The starting design is a 69-residue helical minibinder that lies against a largely helical face of its target, an anti-sigma factor antagonist from Nocardia.

Target sequence: MSADGKARELEAVARSVDSTRVLSITGEIDMASAPRFQAVVDEALREQPAALVIDLSQVEFFGSAGLSVLLVAAESVPQGKLRVVASPPVRRPIEVTGLDKLLSVFNTVDDALAA

Starting binder sequence: SPIERAINKLIDEVLEQIRKLDLKMYKRLKILQKKHKKYVAKAKNDAEREDPAQIFLQWLLVVLDRVSQ

This is the structural model for those sequences.
């Protein structure tokens, strides 16, 4: 699957650490790129990992469409199975909306893997 | 602040539209709204109250669009 630069150049790389799937995202998550973000999250969840870490630490912009993807993902899995690594641009909107009540949010991938 | 109150009124109106379309989503958003209000309650000035309210409203508008599909 090719990345579409016209969709804000969102890129996703997935890997496994034991039974945990780590999905690392770079670029910007806005209305244009959110469908791609949703698609890669959905694909990772279809693999039925014991836990999914969504690594947003390299995301420089995280808009309302991204929050909606995370809300839907959190609804799709048992509590604790979805873990989010957030830089300040991602952490602030999650905290402001209260979405951190539904998500486990970490500063680093290492912390998210050790959970 | 009059700006925060106006934004909160819009938030309530958007939540009502979401309730009509997707009750399950509405109930989850009401839970998140409680957490959001606790976040805002820690604010020390009008900007720290108004900015989070605008973010919440903008997010709700995206949610409304999704549930309307």
């Amino acid at each position: 699957m090719s990345a579409d630069g016209k969709a804000r150049e969102l890129e996703a790389v997935a890997r496994s650490v034991d039974s945990t799937r780590v999905l690392s995202i770079t670029g910007e998550i806005d209305m244009a790129s959110a469908p791609r973000f949703q698609a890669v999250v959905d694909e990772a969840l279809r693999e039925q990992p014991a836990a999914l870490v969504i690594d947003l630490s390299q995301v420089e912009f995280f808009g309302s469409a991204g929050l909606s993807v995370l809300l839907v993902a959190a609804e799709s899995v048992p509590q604790g199975k979805l873990r989010v690594v957030a830089s300040p641009p991602v952490r602030r909107p999650i905290e402001v909306t209260g979405l951190d009540k539904l998500l486990s949010v970490f500063n680093t991938v290492d912390d998210a893997l050790a959970a | 602040s009059p700006i925060e109150r106006a934004i909160n009124k819009l938030i309530d109106e958007v939540l009502e539209q979401i309730r009509k379309l997707d009750l399950k989503m509405y109930k989850r958003l009401k839970i998140l709204q409680k957490k959001h209000k606790k976040y805002v309650a820690k604010a020390k000035n009008d900007a720290e109250r108004e900015d989070p309210a605008q973010i919440f409203l903008q997010w709700l508008l995206v949610v409304l669009d999704r549930v309307s599909q």

The binder's second and third helices form the interface. On the second, Leu32 meets target Leu99 and Leu102, while Lys35 forms a salt bridge with target Asp100. On the third, Ile55 and Phe56 cover target Val96 and Thr97, and Trp59 lies against target Leu67 and Leu71. All structures and outcomes here are computed, and however plausible, none is a measurement. Each variant is compared with the parent, meaning the best design so far, and every replacement is in the binder.

## Variant 1: positions 56 and 63

Phe56→Asn with Val63→Leu ranks worse than the parent. In the parent's third helix, Phe56 rests on target Thr97 and Val63 only grazes target Ser68. The variant cannot be placed reliably on the target, so its contacts are unknown. Trading a broad ring for a small amide may sacrifice packing, though either replacement could be responsible.

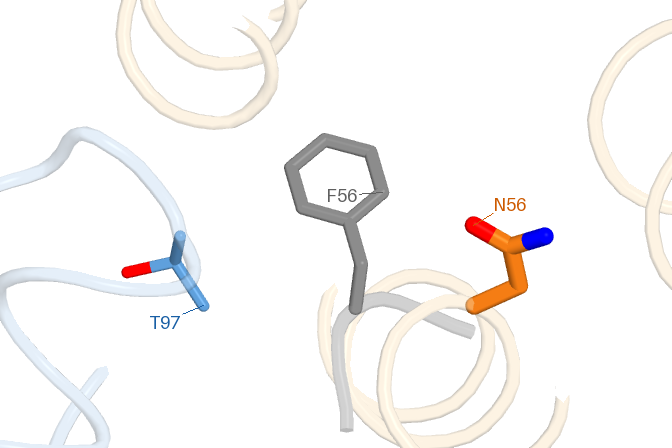
Phe56→Asn overlaid on the parent's pose near target Thr97, with the old side chain gray, the new one orange and the target blue. Each close-up shows one of several predicted models, with close polar atoms joined by dashes; the text goes by what most predictions agree on, which may be fewer bonds.

## Variant 2: positions 32 and 56

Leu32→Lys with Phe56→Asn scores below the parent. Binder Leu32 normally nestles against target Leu99 and Leu102, where a charged lysine would probably be costly to bury. No dependable pose supports that inference, and the ring beside target Thr97 is removed at the same time.

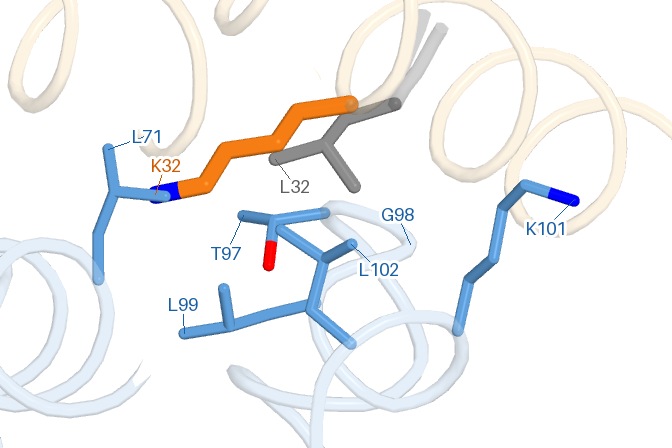
Leu32→Lys overlaid on the parent's pose, near target Leu71, Leu99 and Leu102.

## Variant 3: position 58

Gln58→Phe is predicted to be harmful. The parent's glutamine, on the third helix, makes only glancing contact with target Ser64. A bulky nonpolar ring may be ill suited to this polar edge, but the variant's placement is too uncertain to show why it suffers.

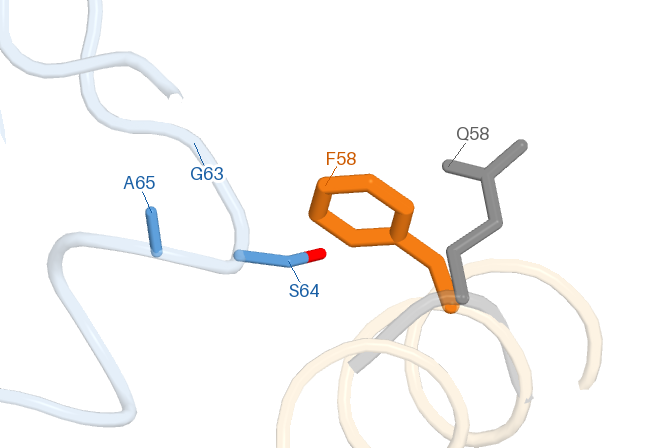
Gln58→Phe superimposed on the parent's pose, beside target Gly63, Ser64 and Ala65.

## Variant 4: position 28

Arg28→Trp ranks worse. In the parent, this second-helix arginine lies against target Glu75, putting a positive charge beside a negative one. Tryptophan is neutral and more rigid, so lost charge complementarity is a reasonable explanation, although the new contacts are unresolved.

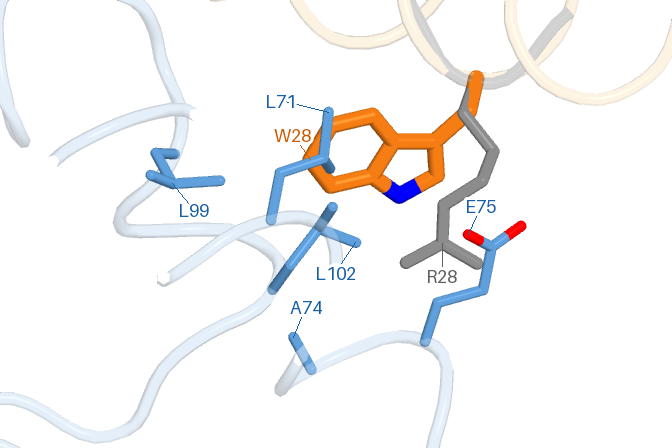
Arg28→Trp overlaid on the parent's pose, near target Leu71, Ala74 and Glu75.

## Variant 5: positions 58 and 66

Together, Gln58→Leu and Arg66→Tyr score below the parent. Binder Gln58 hardly reaches target Ser64, whereas Arg66, near the end of the third helix, hydrogen-bonds to target Gln38 and leans on target Ser68. Tyrosine may be unable to reproduce that bond, but the variant has no trustworthy pose and the two effects cannot be separated.

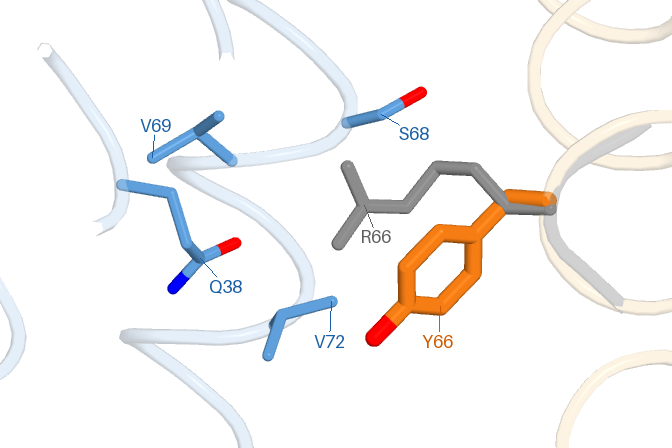
Arg66→Tyr laid over the parent's pose, with target Gln38, Ser68, Val69 and Val72.

## Variant 6: positions 28 and 52

The pair Arg28→Glu and Pro52→Leu is predicted to be harmful. Binder Pro52, early in the third helix, only brushes target Arg92 and Val96, while Arg28 sits against target Glu75. How the variant docks is unclear. Repulsion between two glutamates is plausible, though the leucine may also contribute.

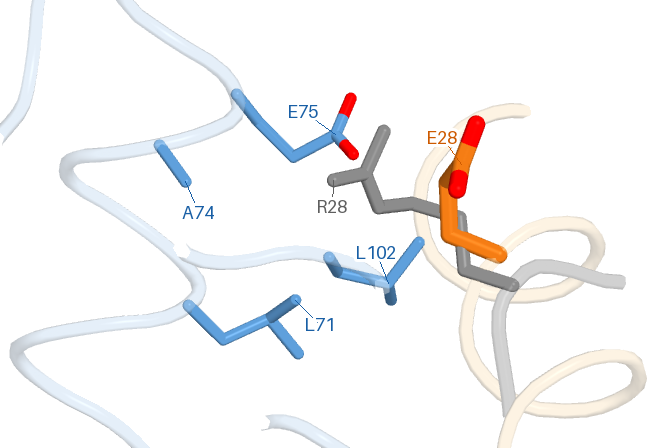
Arg28→Glu with target Leu71, Ala74, Glu75 and Leu102.

## Variant 7: positions 29 and 56

With Leu29→Met and Phe56→Gln, the design ranks worse. Leu29, on the parent's second helix, scarcely meets target Leu71, and Phe56 covers target Thr97. No reliable arrangement emerges for the variant. A polar amide at position 56 again accompanies a decline, though always alongside another replacement.

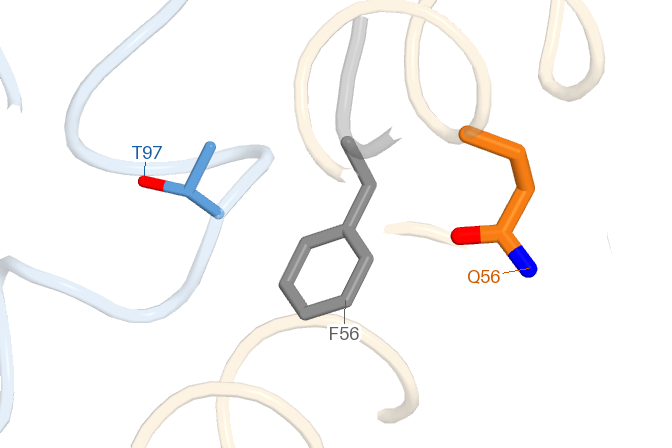
Phe56→Gln overlaid on the parent's pose beside target Thr97.

## Variant 8: position 59

Trp59→Phe scores far above the parent. The tryptophan contacts target Leu67, Leu71 and Thr97, lies against target Ser64 with a backbone hydrogen bond, and also hydrogen-bonds to target Ser68. Phenylalanine keeps the leucine and threonine contacts and gives up the serines. Elsewhere, binder Leu32 now reaches target Gly98, and binder Lys35 settles against target Asp100 and Lys101.

The smaller ring probably fits this nonpolar patch better and lets the second helix sit more snugly, which appears to outweigh the lost hydrogen bonds. Phe59 is carried forward in the new parent.

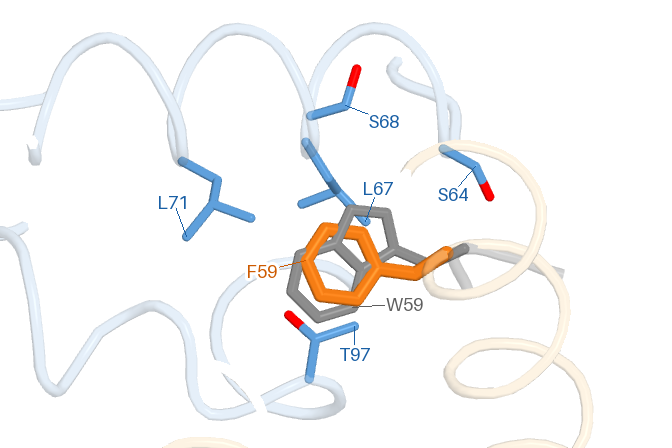
Trp59→Phe among target Ser64, Leu67, Ser68, Leu71 and Thr97.

## Variant 9: positions 32 and 35

Leu32→Pro with Lys35→Gly ranks far worse than the new parent. Binder Leu32 and Lys35 together cover the target from Gly98 to Leu102, including the salt bridge to Asp100. The variant finds no convincing pose. Besides removing those side chains, the pair may destabilize the second helix, since proline interrupts backbone hydrogen bonding and glycine adds flexibility.

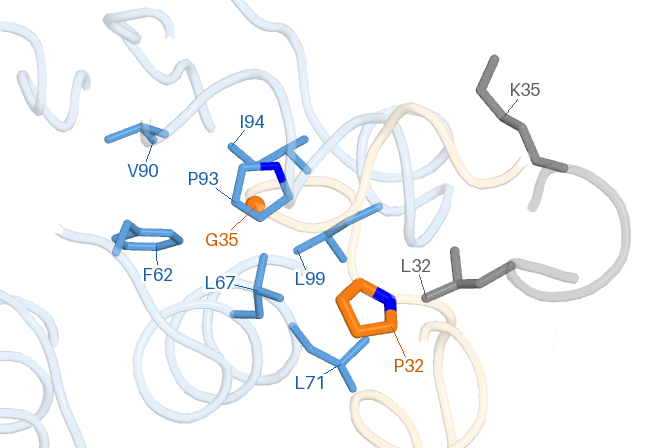
Leu32→Pro and Lys35→Gly overlaid on the parent's pose, with target residues including Leu67, Leu71, Ile94 and Leu99.

## Variant 10: positions 25 and 39

Combining Met25→Ser and Tyr39→Lys is predicted to be very harmful. At opposite ends of the parent's second helix, Met25 touches target Leu71 and Tyr39 lies over target Glu95 and Val96. The new contacts cannot be assigned, but a short serine and a charged lysine could weaken nonpolar packing at both ends.

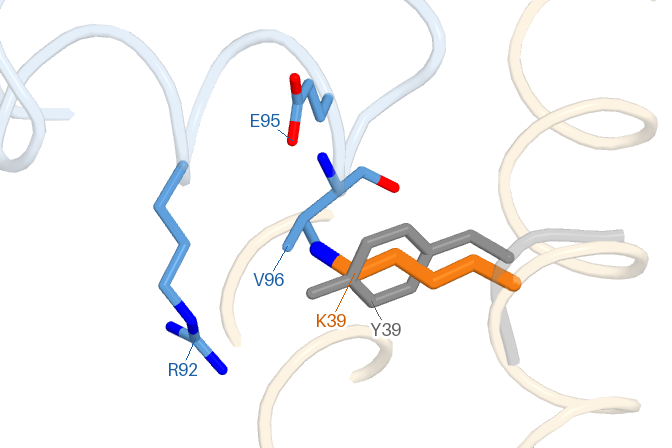
Tyr39→Lys superimposed on the parent's pose, near target Arg92, Glu95 and Val96.

## Variant 11: positions 56 and 62

Phe56→Val with Val62→Ala scores far below the parent. Both shrink third-helix side chains, which in the parent meet target Thr97 and Ser64 respectively. The smaller groups may leave gaps, although the predicted complex is too uncertain to confirm this.

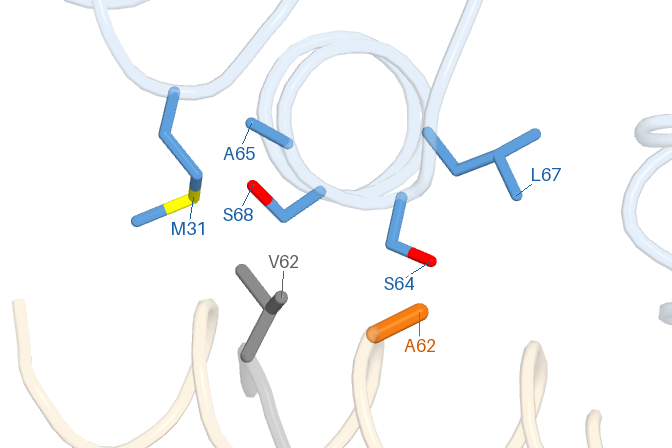
Val62→Ala laid over the parent's pose, near target Met31, Ser64 and Ala65.

## Variant 12: positions 28 and 58

Arg28→Glu with Gln58→Arg ranks far worse. In this parent, Arg28 forms a salt bridge with target Glu75 and a hydrogen bond to the backbone of target Leu71, while Gln58 just skims target Ser64. Glutamate could supply neither bond, and an arginine on another helix is unlikely to compensate. This remains an inference, since the replacements come together and the pose is unsettled.

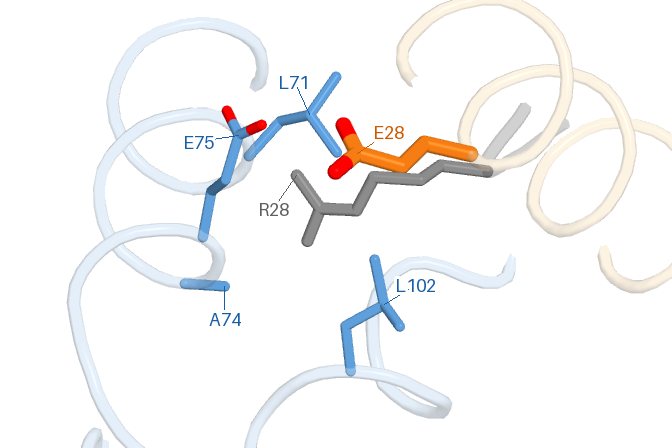
Arg28→Glu overlaid on the parent's pose, with target Leu71, Ala74, Glu75 and Leu102.

## Variant 13: position 56

On its own, Phe56→Val is predicted to be very harmful. The ring that covers target Thr97 is gone, and the binder can no longer be positioned with confidence. This replacement is thus enough for a large decline without Val62→Ala. Valine is nonpolar too, so the likely problem is its shorter reach or its weaker preference for helices.

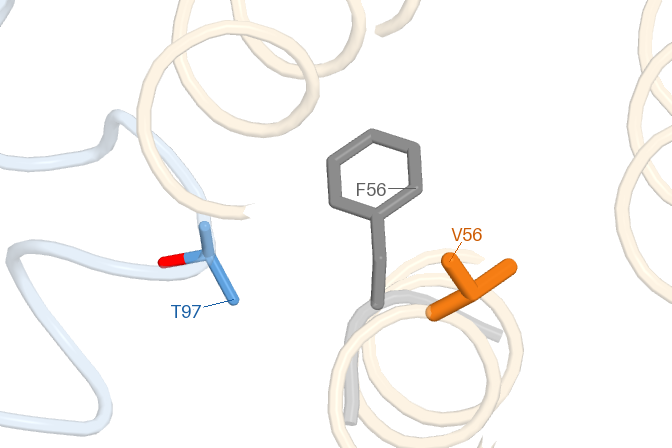
Phe56→Val superimposed on the parent's pose beside target Thr97.

## Variant 14: positions 10 and 52

Leu10→Lys with Pro52→Tyr ranks better than the parent. Position 10, on the binder's first helix, makes no lasting target contact with either side chain. Tyr52 rests against target Val96, where proline only brushes target Arg92 and Val96. Added packing, a more regular helix or an indirect effect of the lysine could each explain the gain. Both replacements pass into the new parent.

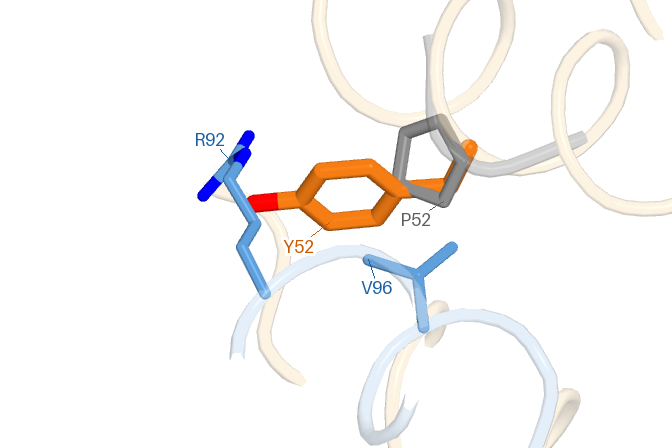
Pro52→Tyr beside target Arg92 and Val96.

## Variant 15: position 52

Tyr52→Ala scores about level with the parent. Alanine only grazes target Val96, and packing is also lost between binder Leu32 and target Gly98 and between binder Lys35 and target Asp100. The ring therefore seems dispensable, suggesting that the preceding gain owes more to removing proline or introducing Lys10. The parent keeps Tyr52.

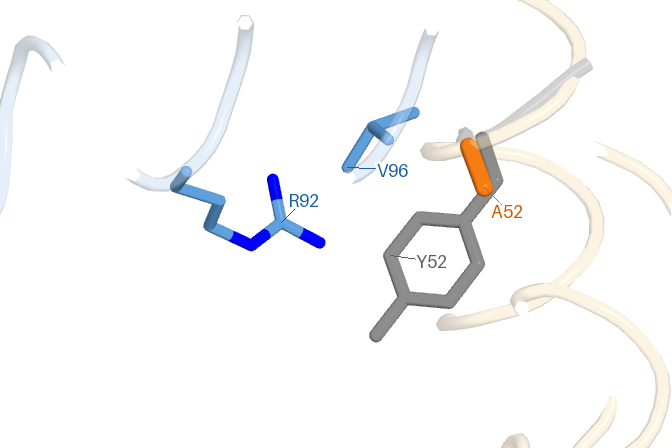
Tyr52→Ala beside target Arg92 and Val96.

## Variant 16: position 66

Arg66→Tyr, this time alone, scores below the parent. Both side chains contact target Val72, but only arginine hydrogen-bonds to target Gln38. The comparison suggests that packing is insufficient here and that a long, flexible hydrogen-bond donor suits the site.

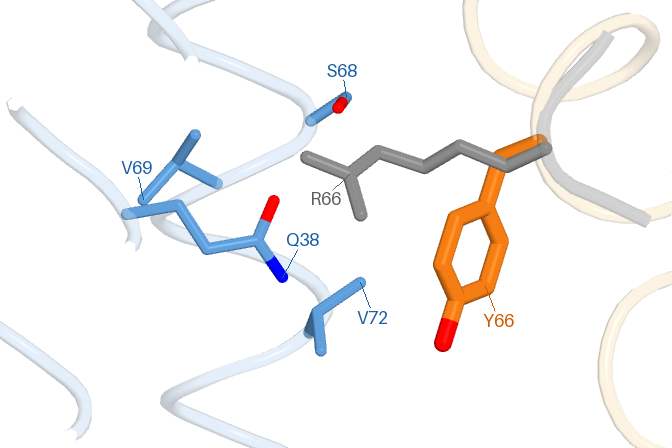
Arg66→Tyr with target Gln38, Ser68, Val69 and Val72.

## Variant 17: positions 39 and 66

The design ranks worse with Tyr39→Gln and Arg66→Leu. Glutamine keeps tyrosine's contact with target Val96 but loses target Glu95. Leucine forfeits the bond to target Gln38 and hardly reaches target Val72, while binder Lys35 no longer lies against target Lys101. The missing hydrogen bond fits the previous result, though either replacement may contribute.

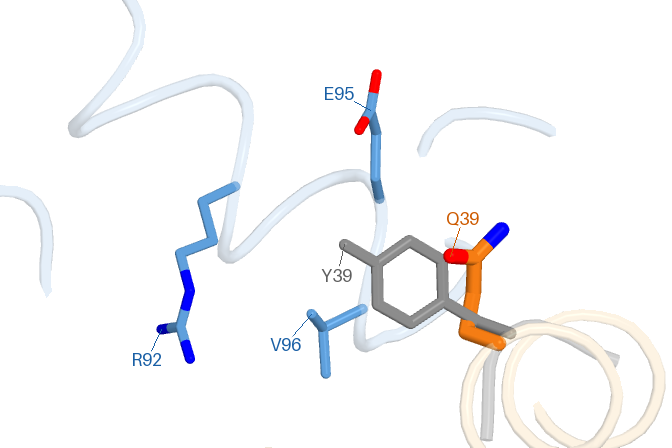
Tyr39→Gln near target Arg92, Glu95 and Val96.

## Variant 18: position 59

Phe59→His scores far below the parent. Histidine retains target Leu67 and picks up Ser68, but loses target Leu71 and Thr97. Binder Leu29 and Leu32 now contact target Leu71, while binder Arg66 loses target Val72. The smaller, more polar ring probably covers this hydrophobic patch poorly, and the new leucine contacts do not appear to compensate.

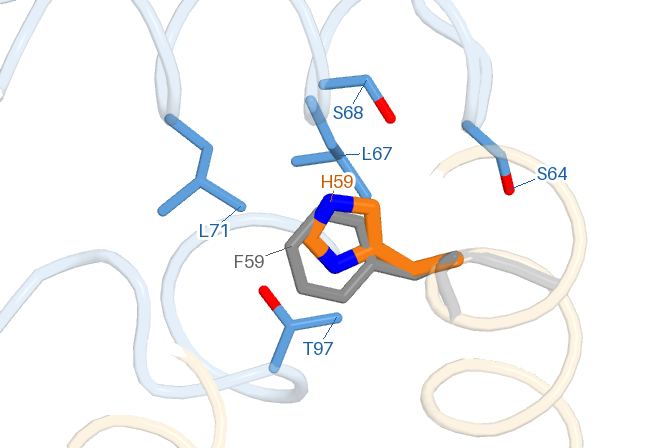
Phe59→His among target Ser64, Leu67, Ser68, Leu71 and Thr97.

## Variant 19: position 39

Tyr39→His is predicted to be harmless, ranking about the same as the parent. Histidine stays against target Val96 and gives up target Glu95, which suggests that the glutamate contact matters little. Tyr39 is retained.

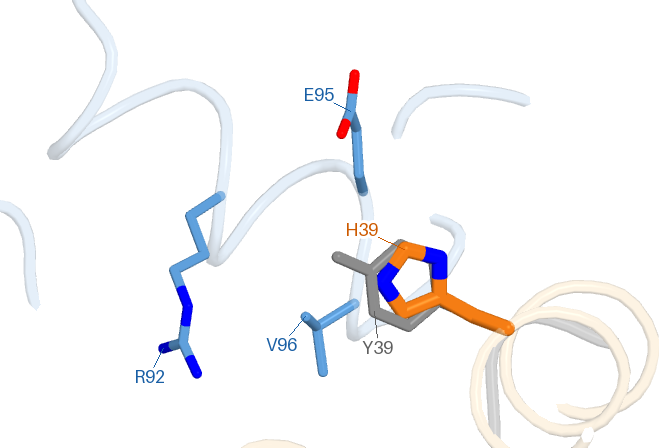
Tyr39→His near target Arg92, Glu95 and Val96.

## The resulting design and what the target wants

The best design overall is variant 14, which carries Leu10→Lys, Pro52→Tyr and Trp59→Phe. It ranks far better than the start, and its interface is predicted with confidence.

Final binder sequence: SPIERAINKKIDEVLEQIRKLDLKMYKRLKILQKKHKKYVAKAKNDAEREDYAQIFLQFLLVVLDRVSQ

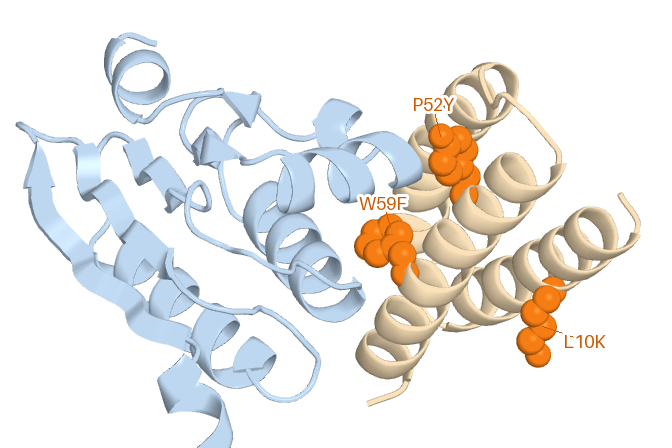
The whole final complex, with the target pale blue, the binder pale orange and the side chains that differ from the start as orange spheres.

Above all, the predictions favor two phenylalanines on the binder's third helix. Phe59 covers target Leu67, Leu71 and Thr97 and ranks far better than the larger tryptophan or the more polar histidine. Phe56 also meets target Thr97, where valine is a poor substitute. On either side, the predictions favor arginines, with binder Arg28 pairing with target Glu75 and binder Arg66 hydrogen-bonding to target Gln38.

Paired replacements give weaker support for keeping the binder's nonpolar Met25 and Leu32 against the target's leucines, and its Lys35 beside target Asp100. Binder His36 and Ile55 both contact target Val96 but are untested. There is more freedom at binder position 39, which accepts tyrosine or histidine, and at 52, which accepts tyrosine or alanine.

The predictions argue against shrinking binder Phe56, exchanging either of those arginines for an aromatic residue, or putting phenylalanine at position 58. More tentatively, they disfavor an acid facing target Glu75, a charge against the target's leucines, and helix-breaking residues in the binder's second helix.